The surface that this binder covered was a stretch of helix and the strands beside it, on the energy transducer TonB from Balneatrix alpica. The binder was a small helical protein of 68 residues.

Here is the target, possibly a single domain of the protein: QAQAQAQAQAQAQAQAQAQAQAQAQAQAQQSASANRRASSILQAPRYVLGSAANPHPPYPERARRQGWQGQVVLGVWVNSNGEVVDIAVQQSSGYALLDRSALSTLKRWQFKPSGLARQHLPIRIEFRLDQ

And here is the starting design: SRSLRDLLRLLRRIRRRIRRGSGESPFTEEDLDEIVRLREEIFDNGSEEDVERAFEANLEVLEEFERQ

The two are predicted to dock like this:
């Protein structure tokens, strides 16, 4: 009878330890999952400037001949499939021809799909002749 | 806008959890759902300035979290 009680206590302790370990593992997995989802939600859409999917806007020939240079900042909205769904000039380069080249090019960009309904980011495009 | 103010308030709460450095994630699923909802409302109804501010605020939180 004393031996049977000791065996029952050992089994109860082993079960409690197994349950505690399983709960700790589940909690750790929930935290890791939340962190991964947060990173996906908070991260800017991914792109690689100069790639086939994200080409640099062409320098307009007239702008090159006139020596026009500058930066344009574009606000770009991207859907869950990585497609551009809205775009606007947030800061002009000072030259409409440069701004239009950037707009027409970036509206066709393909970003890495995120699975999020919409994401927004500013993208800076520089037009320089002596780089 | 009201949605931008709500988003910024929520993100500040998350940043406080990040700074306290508890052993659990500073993000809850409820908070993440709310961030997505608020960003969609801001995109649909907000000004371009509000949209830009929301984007910047999201990145600030991510950058702070990754520094932990």
């Amino acid at each position: 009878q004393a031996q049977a009680q000791a065996q029952a206590q050992a089994q109860a302790q082993a079960q409690a330890q197994a349950q505690a370990q399983a709960q700790a593992q589940a909690q750790a997995q929930q935290s890791a999952s939340a962190n991964r989802r947060a990173s996906s939600i908070l991260q800017a859409p991914r792109y690689v400037l100069g790639s086939a999917a994200n080409p640099h806007p062409p320098y307009p020939e007239r702008a090159r001949r006139q020596g026009w240079q500058g930066q344009v900042v574009l606000g770009v909205w991207v859907n869950s499939n990585g497609e551009v769904v809205d775009i606007a000039v947030q800061q002009s380069s000072g030259y409409a021809l440069l701004d239009r080249s950037a707009l027409s090019t970036l509206k066709r960009w393909q970003f890495k799909p995120s699975g999020l309904a919409r994401q927004h980011l500013p993208i800076r495009i520089e037009f320089r002749l002596d780089q | 806008s009201r949605s931008l103010r709500d988003l910024l308030r929520l993100l500040r709460r998350i940043r406080r959890r990040i700074r306290r450095g508890s052993g659990e994630s500073p993000f809850t699923e409820e908070d993440l759902d709310e961030i997505v909802r608020l960003r969609e409302e801001i995109f649909d109804n907000g000004s371009e300035e509000d949209v830009e501010r929301a984007f910047e605020a999201n990145l600030e939180v991510l950058e702070e979290f990754e520094r932990q």

Every structure and every shift in binding you will meet was computed, and none was measured.

At the outset, the binder's second and third helices lay against Ala38, Ile41 and Leu42 of the target's helix, and reached its strands around His120. Each mutant was made from the best design so far, the incumbent, and judged against it.

## Mutant 1

Together, p.Asn58Thr and p.Phe65Leu were predicted to be highly detrimental to binding. In the binder's third helix, Asn58 had rested on target Leu42, and Phe65 on target Asn35. The mutant could not be placed reliably, so there were no new contacts to explain the loss.

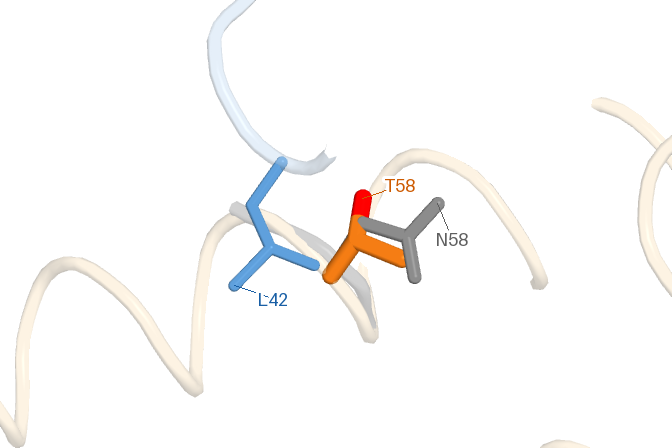
The p.Asn58Thr swap on the earlier pose beside target Leu42, with the old side chain gray, the new one orange and the target blue. In every panel, a dashed line is a polar contact in that particular model; the text goes by what most predictions agree on, which may be fewer bonds.

## Mutant 2

With p.Asp33Asn and p.Leu62Lys, predicted affinity was about retained. Asn33, in the second helix, traded a salt bridge with target Arg37 for a hydrogen bond. Lys62, in the third, kept target Leu42 and Gln43 but left Ser39. The binder shifted and gained contacts on the strands, perhaps in compensation. The incumbent stayed.

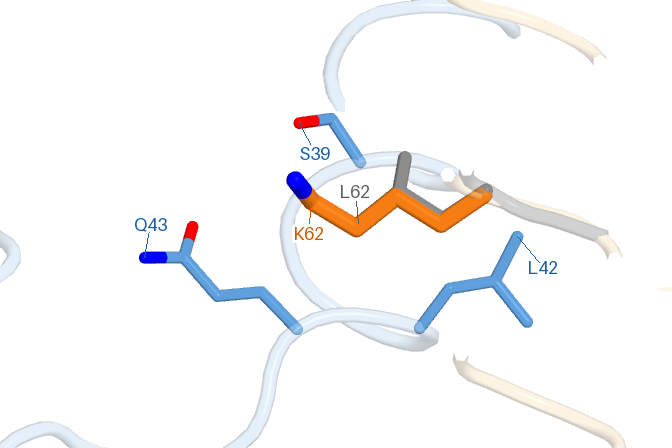
The p.Leu62Lys swap with target Ser39, Leu42 and Gln43.

## Mutant 3

Given p.Phe43Tyr and p.Phe55Met, the binder's grip was expected to stay much the same. Position 43, in the second helix, moved from target Trp77 and Arg118 to His120. In the third helix, Met55 only grazed target Ala44, Leu121 and Pro122, where phenylalanine had packed. Both sites apparently tolerated another bulky side chain, but neither swap was kept.

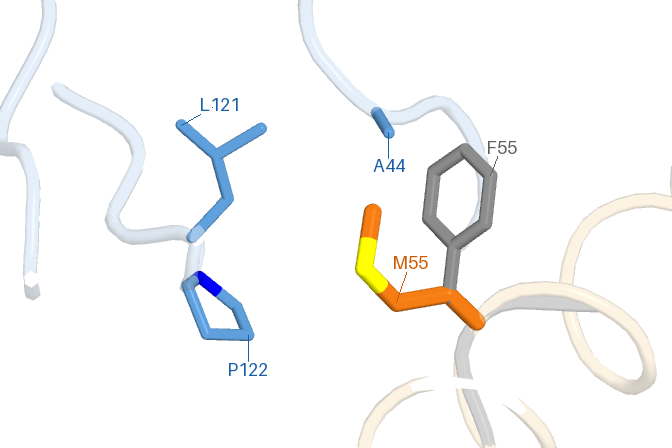
The p.Phe55Met swap with target Ala44, Leu121 and Pro122.

## Mutant 4

The pair p.Glu48Asp and p.Glu52Asp was predicted to be roughly neutral for binding. These third-helix acids skimmed the target's strands both before and after being shortened, so there was probably little to lose. The starting design remained the incumbent.

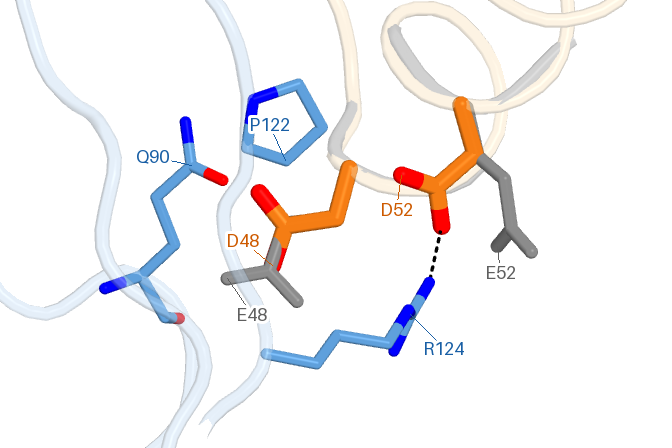
The p.Glu48Asp and p.Glu52Asp swaps with target Gln90, Pro122 and Arg124.

## Mutant 5

With p.Glu48Gln and p.Leu59Arg, computed affinity improved. Glu48 had only brushed target Gln90, whereas Gln48 settled against target Val73 and Gln91. Position 59, also in the third helix, gave up its faint contacts. The pose shifted, bringing binder Glu40 onto target Trp77 and binder Phe43 onto target Gly75 and Gln90. An uncharged amide may sit more comfortably beside valine than an acid does, though neither swap was tested alone. Both were carried forward.

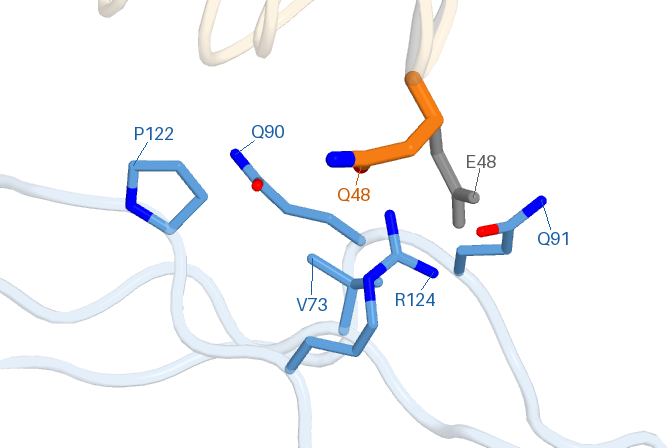
The p.Glu48Gln swap with target Val73, Gln90, Gln91, Pro122 and Arg124.

## Mutant 6

Once p.Phe65Arg was present, the modelled hold loosened. The ring had lain against target Asn35. Arginine instead made a hydrogen bond to target Ser39, which binder Leu62 stopped touching. An exposed hydrogen bond competes with water, and this one may not have repaid the lost packing. Phe65 stayed.

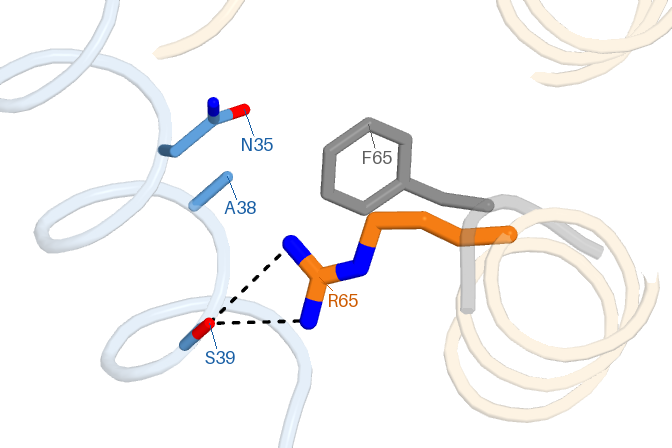
The p.Phe65Arg swap with target Asn35, Ala38 and Ser39.

## Mutant 7

The swap p.Arg39Pro was predicted to harm binding severely. Binder Arg39 had leaned on target Ile41 and hydrogen-bonded to its backbone. Proline made no lasting contact, and binder Glu40 and Phe43 lost packing too. Lacking a backbone amide hydrogen, proline may also have distorted the second helix. It was dropped.

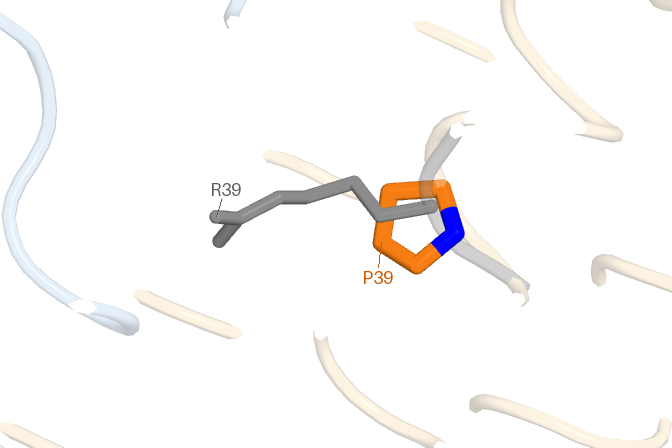
The p.Arg39Pro swap, with no target residue near enough to draw.

## Mutant 8

With p.Pro26Asn, predicted affinity diminished. Either residue in this binder loop scarcely reached target Asn35. However, binder Ser25 lost its hydrogen bond to that asparagine, and binder Val61 came off target Leu42. Proline's rigidity may have been holding the loop in shape, and the incumbent kept it.

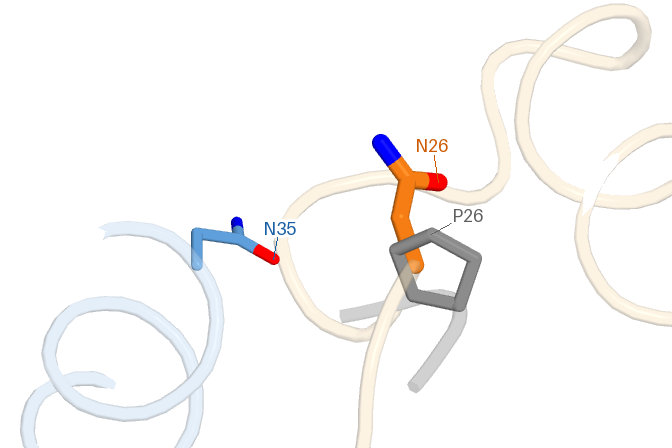
The p.Pro26Asn swap with target Asn35.

## Mutant 9

Given p.Phe43Ala and p.Glu52Phe, the hold was expected to loosen greatly. Binder Phe43 had nestled among target Gly75, Trp77, Gln90, His120 and Leu121, while binder Glu52 had formed a salt bridge with target Arg124. Alanine cannot fill a ring's space, but with two swaps and no dependable pose, the cause stayed open. Neither was adopted.

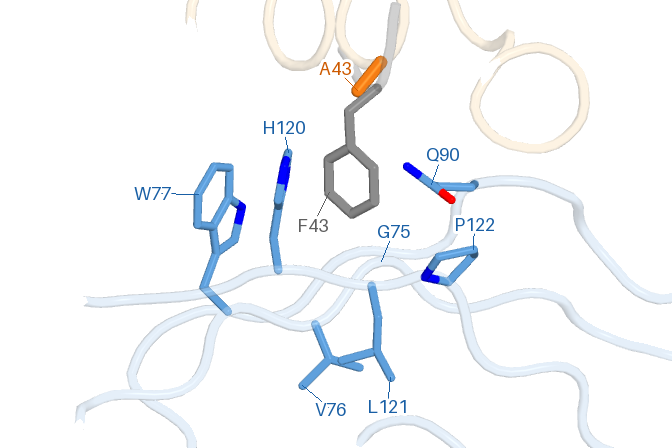
The p.Phe43Ala swap on the earlier pose, among target residues including Gly75, Trp77 and His120.

## Mutant 10

Together, p.Glu29Asn and p.Phe43His were predicted to be very damaging. The first removed a second-helix charge that had paired with target Arg37, and the second put a smaller, more polar ring at position 43. Either could have mattered, and no trustworthy pose emerged. The incumbent stood.

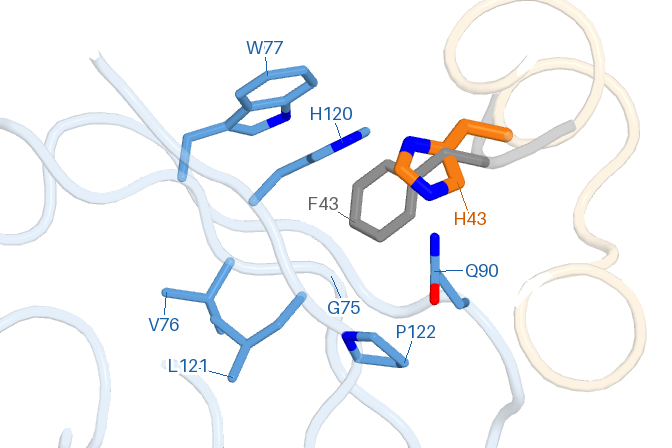
The p.Phe43His swap on the earlier pose, among target residues including Trp77, Gln90 and His120.

## Mutant 11

With p.Ser25Gly and p.Glu52Ile, computed affinity fell. Ser25, in the binder's loop, had hydrogen-bonded to target Ser31 and Asn35, and binder Glu52 had paired with target Arg124. Neither replacement held a steady contact, and gains elsewhere along the target's helix seemingly fell short. Both swaps were discarded.

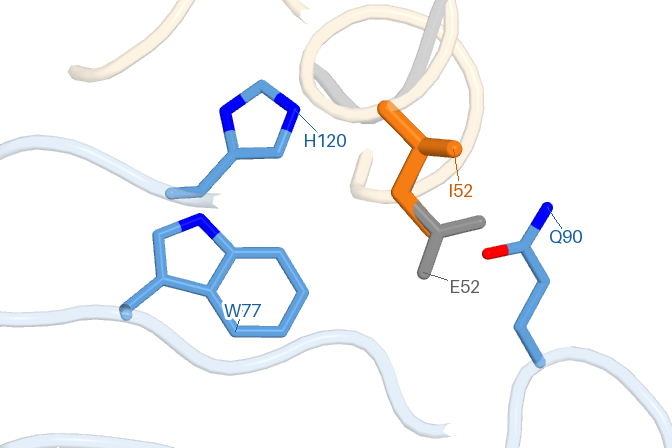
The p.Glu52Ile swap with target Trp77, Gln90 and His120.

## Mutant 12

Once p.Asp33Gln was present, the modelled grip was about unchanged. Glutamine gave up the salt bridge to target Arg37, but binder Glu29 now packed against that arginine, which may have made a second acid dispensable. The incumbent kept Asp33.

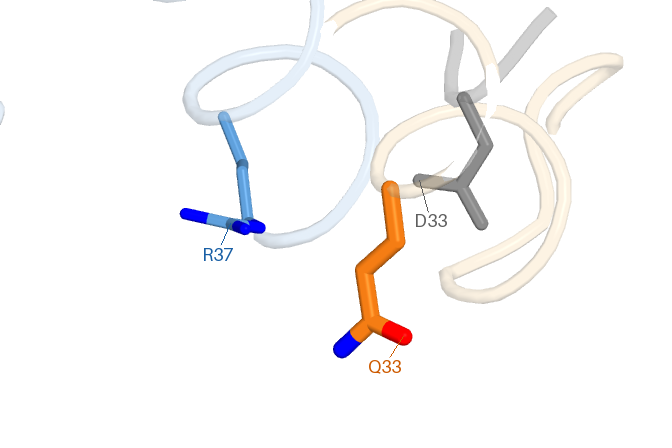
The p.Asp33Gln swap with target Arg37.

## Mutant 13

The pair p.Phe43Asp and p.Gln48Ala was predicted to be strongly detrimental. A short acid replaced the ring that had lain on the strands, and alanine replaced the side chain that had reached target Val73 and Gln91. Lost packing was a plausible cause, though no reliable pose could confirm it. Neither swap survived.

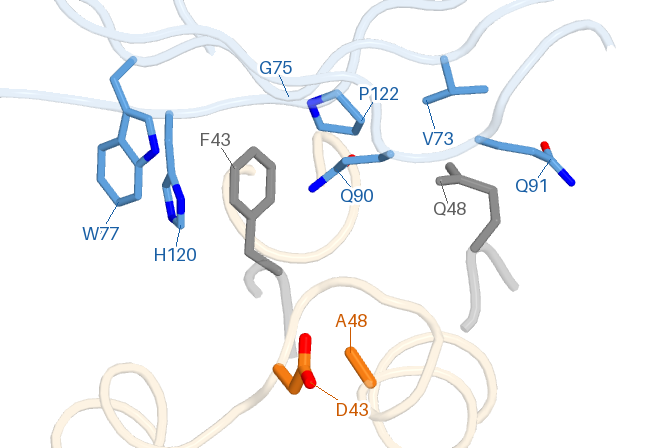
The p.Phe43Asp and p.Gln48Ala swaps on the earlier pose, near target residues including Val73, Trp77, Gln91 and His120.

## Mutant 14

With p.Val36Leu, predicted affinity rose. This second-helix position lay against target Ile41 both before and after, so no new partner explained the gain. Leucine reaches farther than valine and generally favors a helix more, and either property might have helped. This mutant became the incumbent.

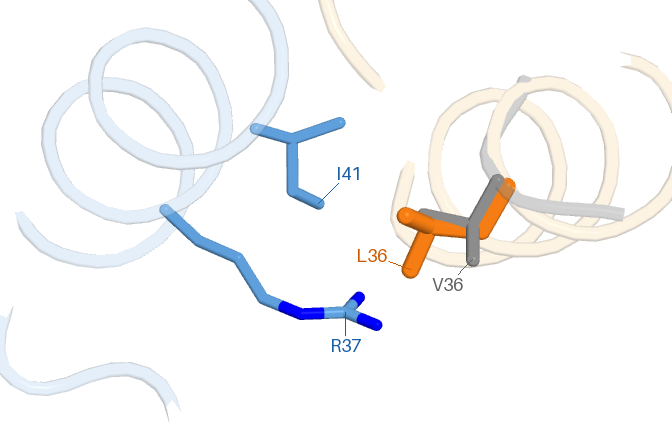
The p.Val36Leu swap with target Arg37 and Ile41.

## Mutant 15

Given p.Ser3Ala and p.Glu52Phe, the hold was expected to tighten. Position 3, in the first helix, had no stable target contact either way. Phe52 exchanged the salt bridge for packing against target Val73, Pro122 and Arg124. Binder Glu40 gained a hydrogen bond to target His120, while binder Phe43 and Phe55 shed some contacts.

A broad ring may have covered a patch that isoleucine had missed, although Ala3 could also have contributed. Mutant 9 had carried Phe52 as well, which cast suspicion on its other swap, p.Phe43Ala. Ala3 and Phe52 both joined the incumbent.

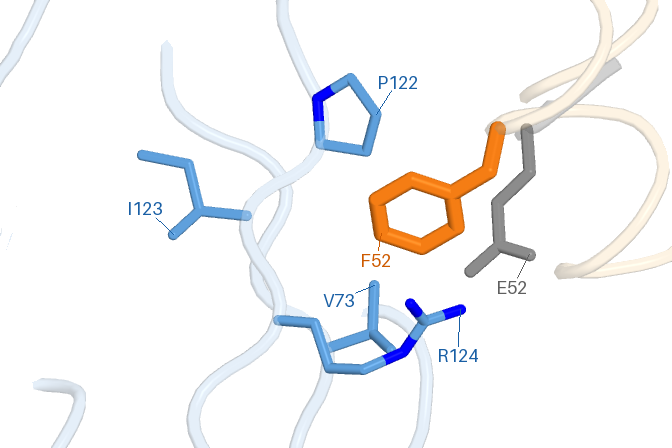
The p.Glu52Phe swap with target Val73, Pro122, Ile123 and Arg124.

## Mutant 16

Together, p.Glu29Lys and p.Phe43Ala were predicted to impair binding badly. Lysine put a positive charge where an acid had met target Arg37, and alanine removed the ring from target Gln90, His120, Leu121 and Pro122. Repulsion and a cavity were both possible, but the binder could not be positioned with confidence. The incumbent held.

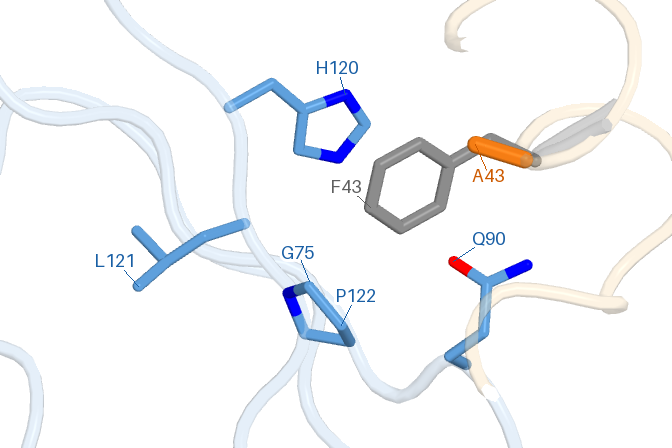
The p.Phe43Ala swap on the earlier pose, with target Gly75, Gln90, His120, Leu121 and Pro122.

## Mutant 17

With p.Leu32Trp, computed affinity dropped sharply. Leu32, in the binder's second helix, had fitted against target Arg37 and Ala38, and the mutant yielded no credible pose. Tryptophan was probably too bulky for the space between the helices, and it was not kept.

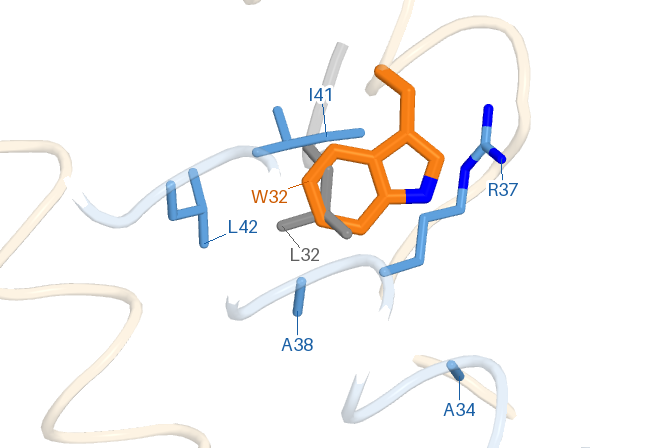
The p.Leu32Trp swap with target Ala34, Arg37, Ala38, Ile41 and Leu42.

## What the predictions favored

The best design overall was mutant 15, which carried p.Ser3Ala, p.Val36Leu, p.Glu48Gln, p.Glu52Phe and p.Leu59Arg. It was predicted to bind far better than the start, with a confidently modelled interface.

Here is its sequence: SRALRDLLRLLRRIRRRIRRGSGESPFTEEDLDEILRLREEIFDNGSQEDVFRAFEANREVLEEFERQ

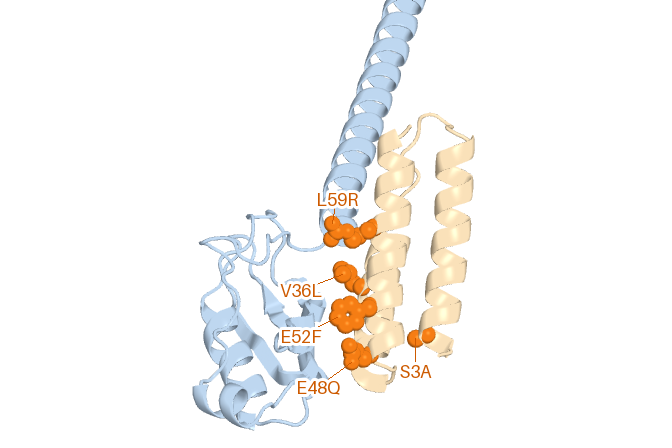
The whole final complex, with the target pale blue, the binder pale orange and the side chains that differ from the start as orange spheres.

So what did this target want? Along its helix, the predictions favored nonpolar side chains of fitting size: leucine at binder positions 32 and 36, with Phe27, Val61, Leu62 and Phe65 extending the packing. Polar contacts framed that patch, from binder Ser25 to target Ser31 and Asn35, binder Glu29 to target Arg37, and binder Arg39 to the backbone of target Ile41.

On the strands, the favored designs had a large aromatic ring at binder position 43, glutamine at 48 and phenylalanine at 52, though all of that evidence came from paired swaps. Binder positions 33, 55 and 62 tolerated the alternatives tried.

The predictions argued against proline at binder position 39, tryptophan at 32, arginine at 65 and asparagine in place of the loop's Pro26. Most consistently, they disfavored designs with a small or more polar replacement for Phe43, where only tyrosine was tolerated.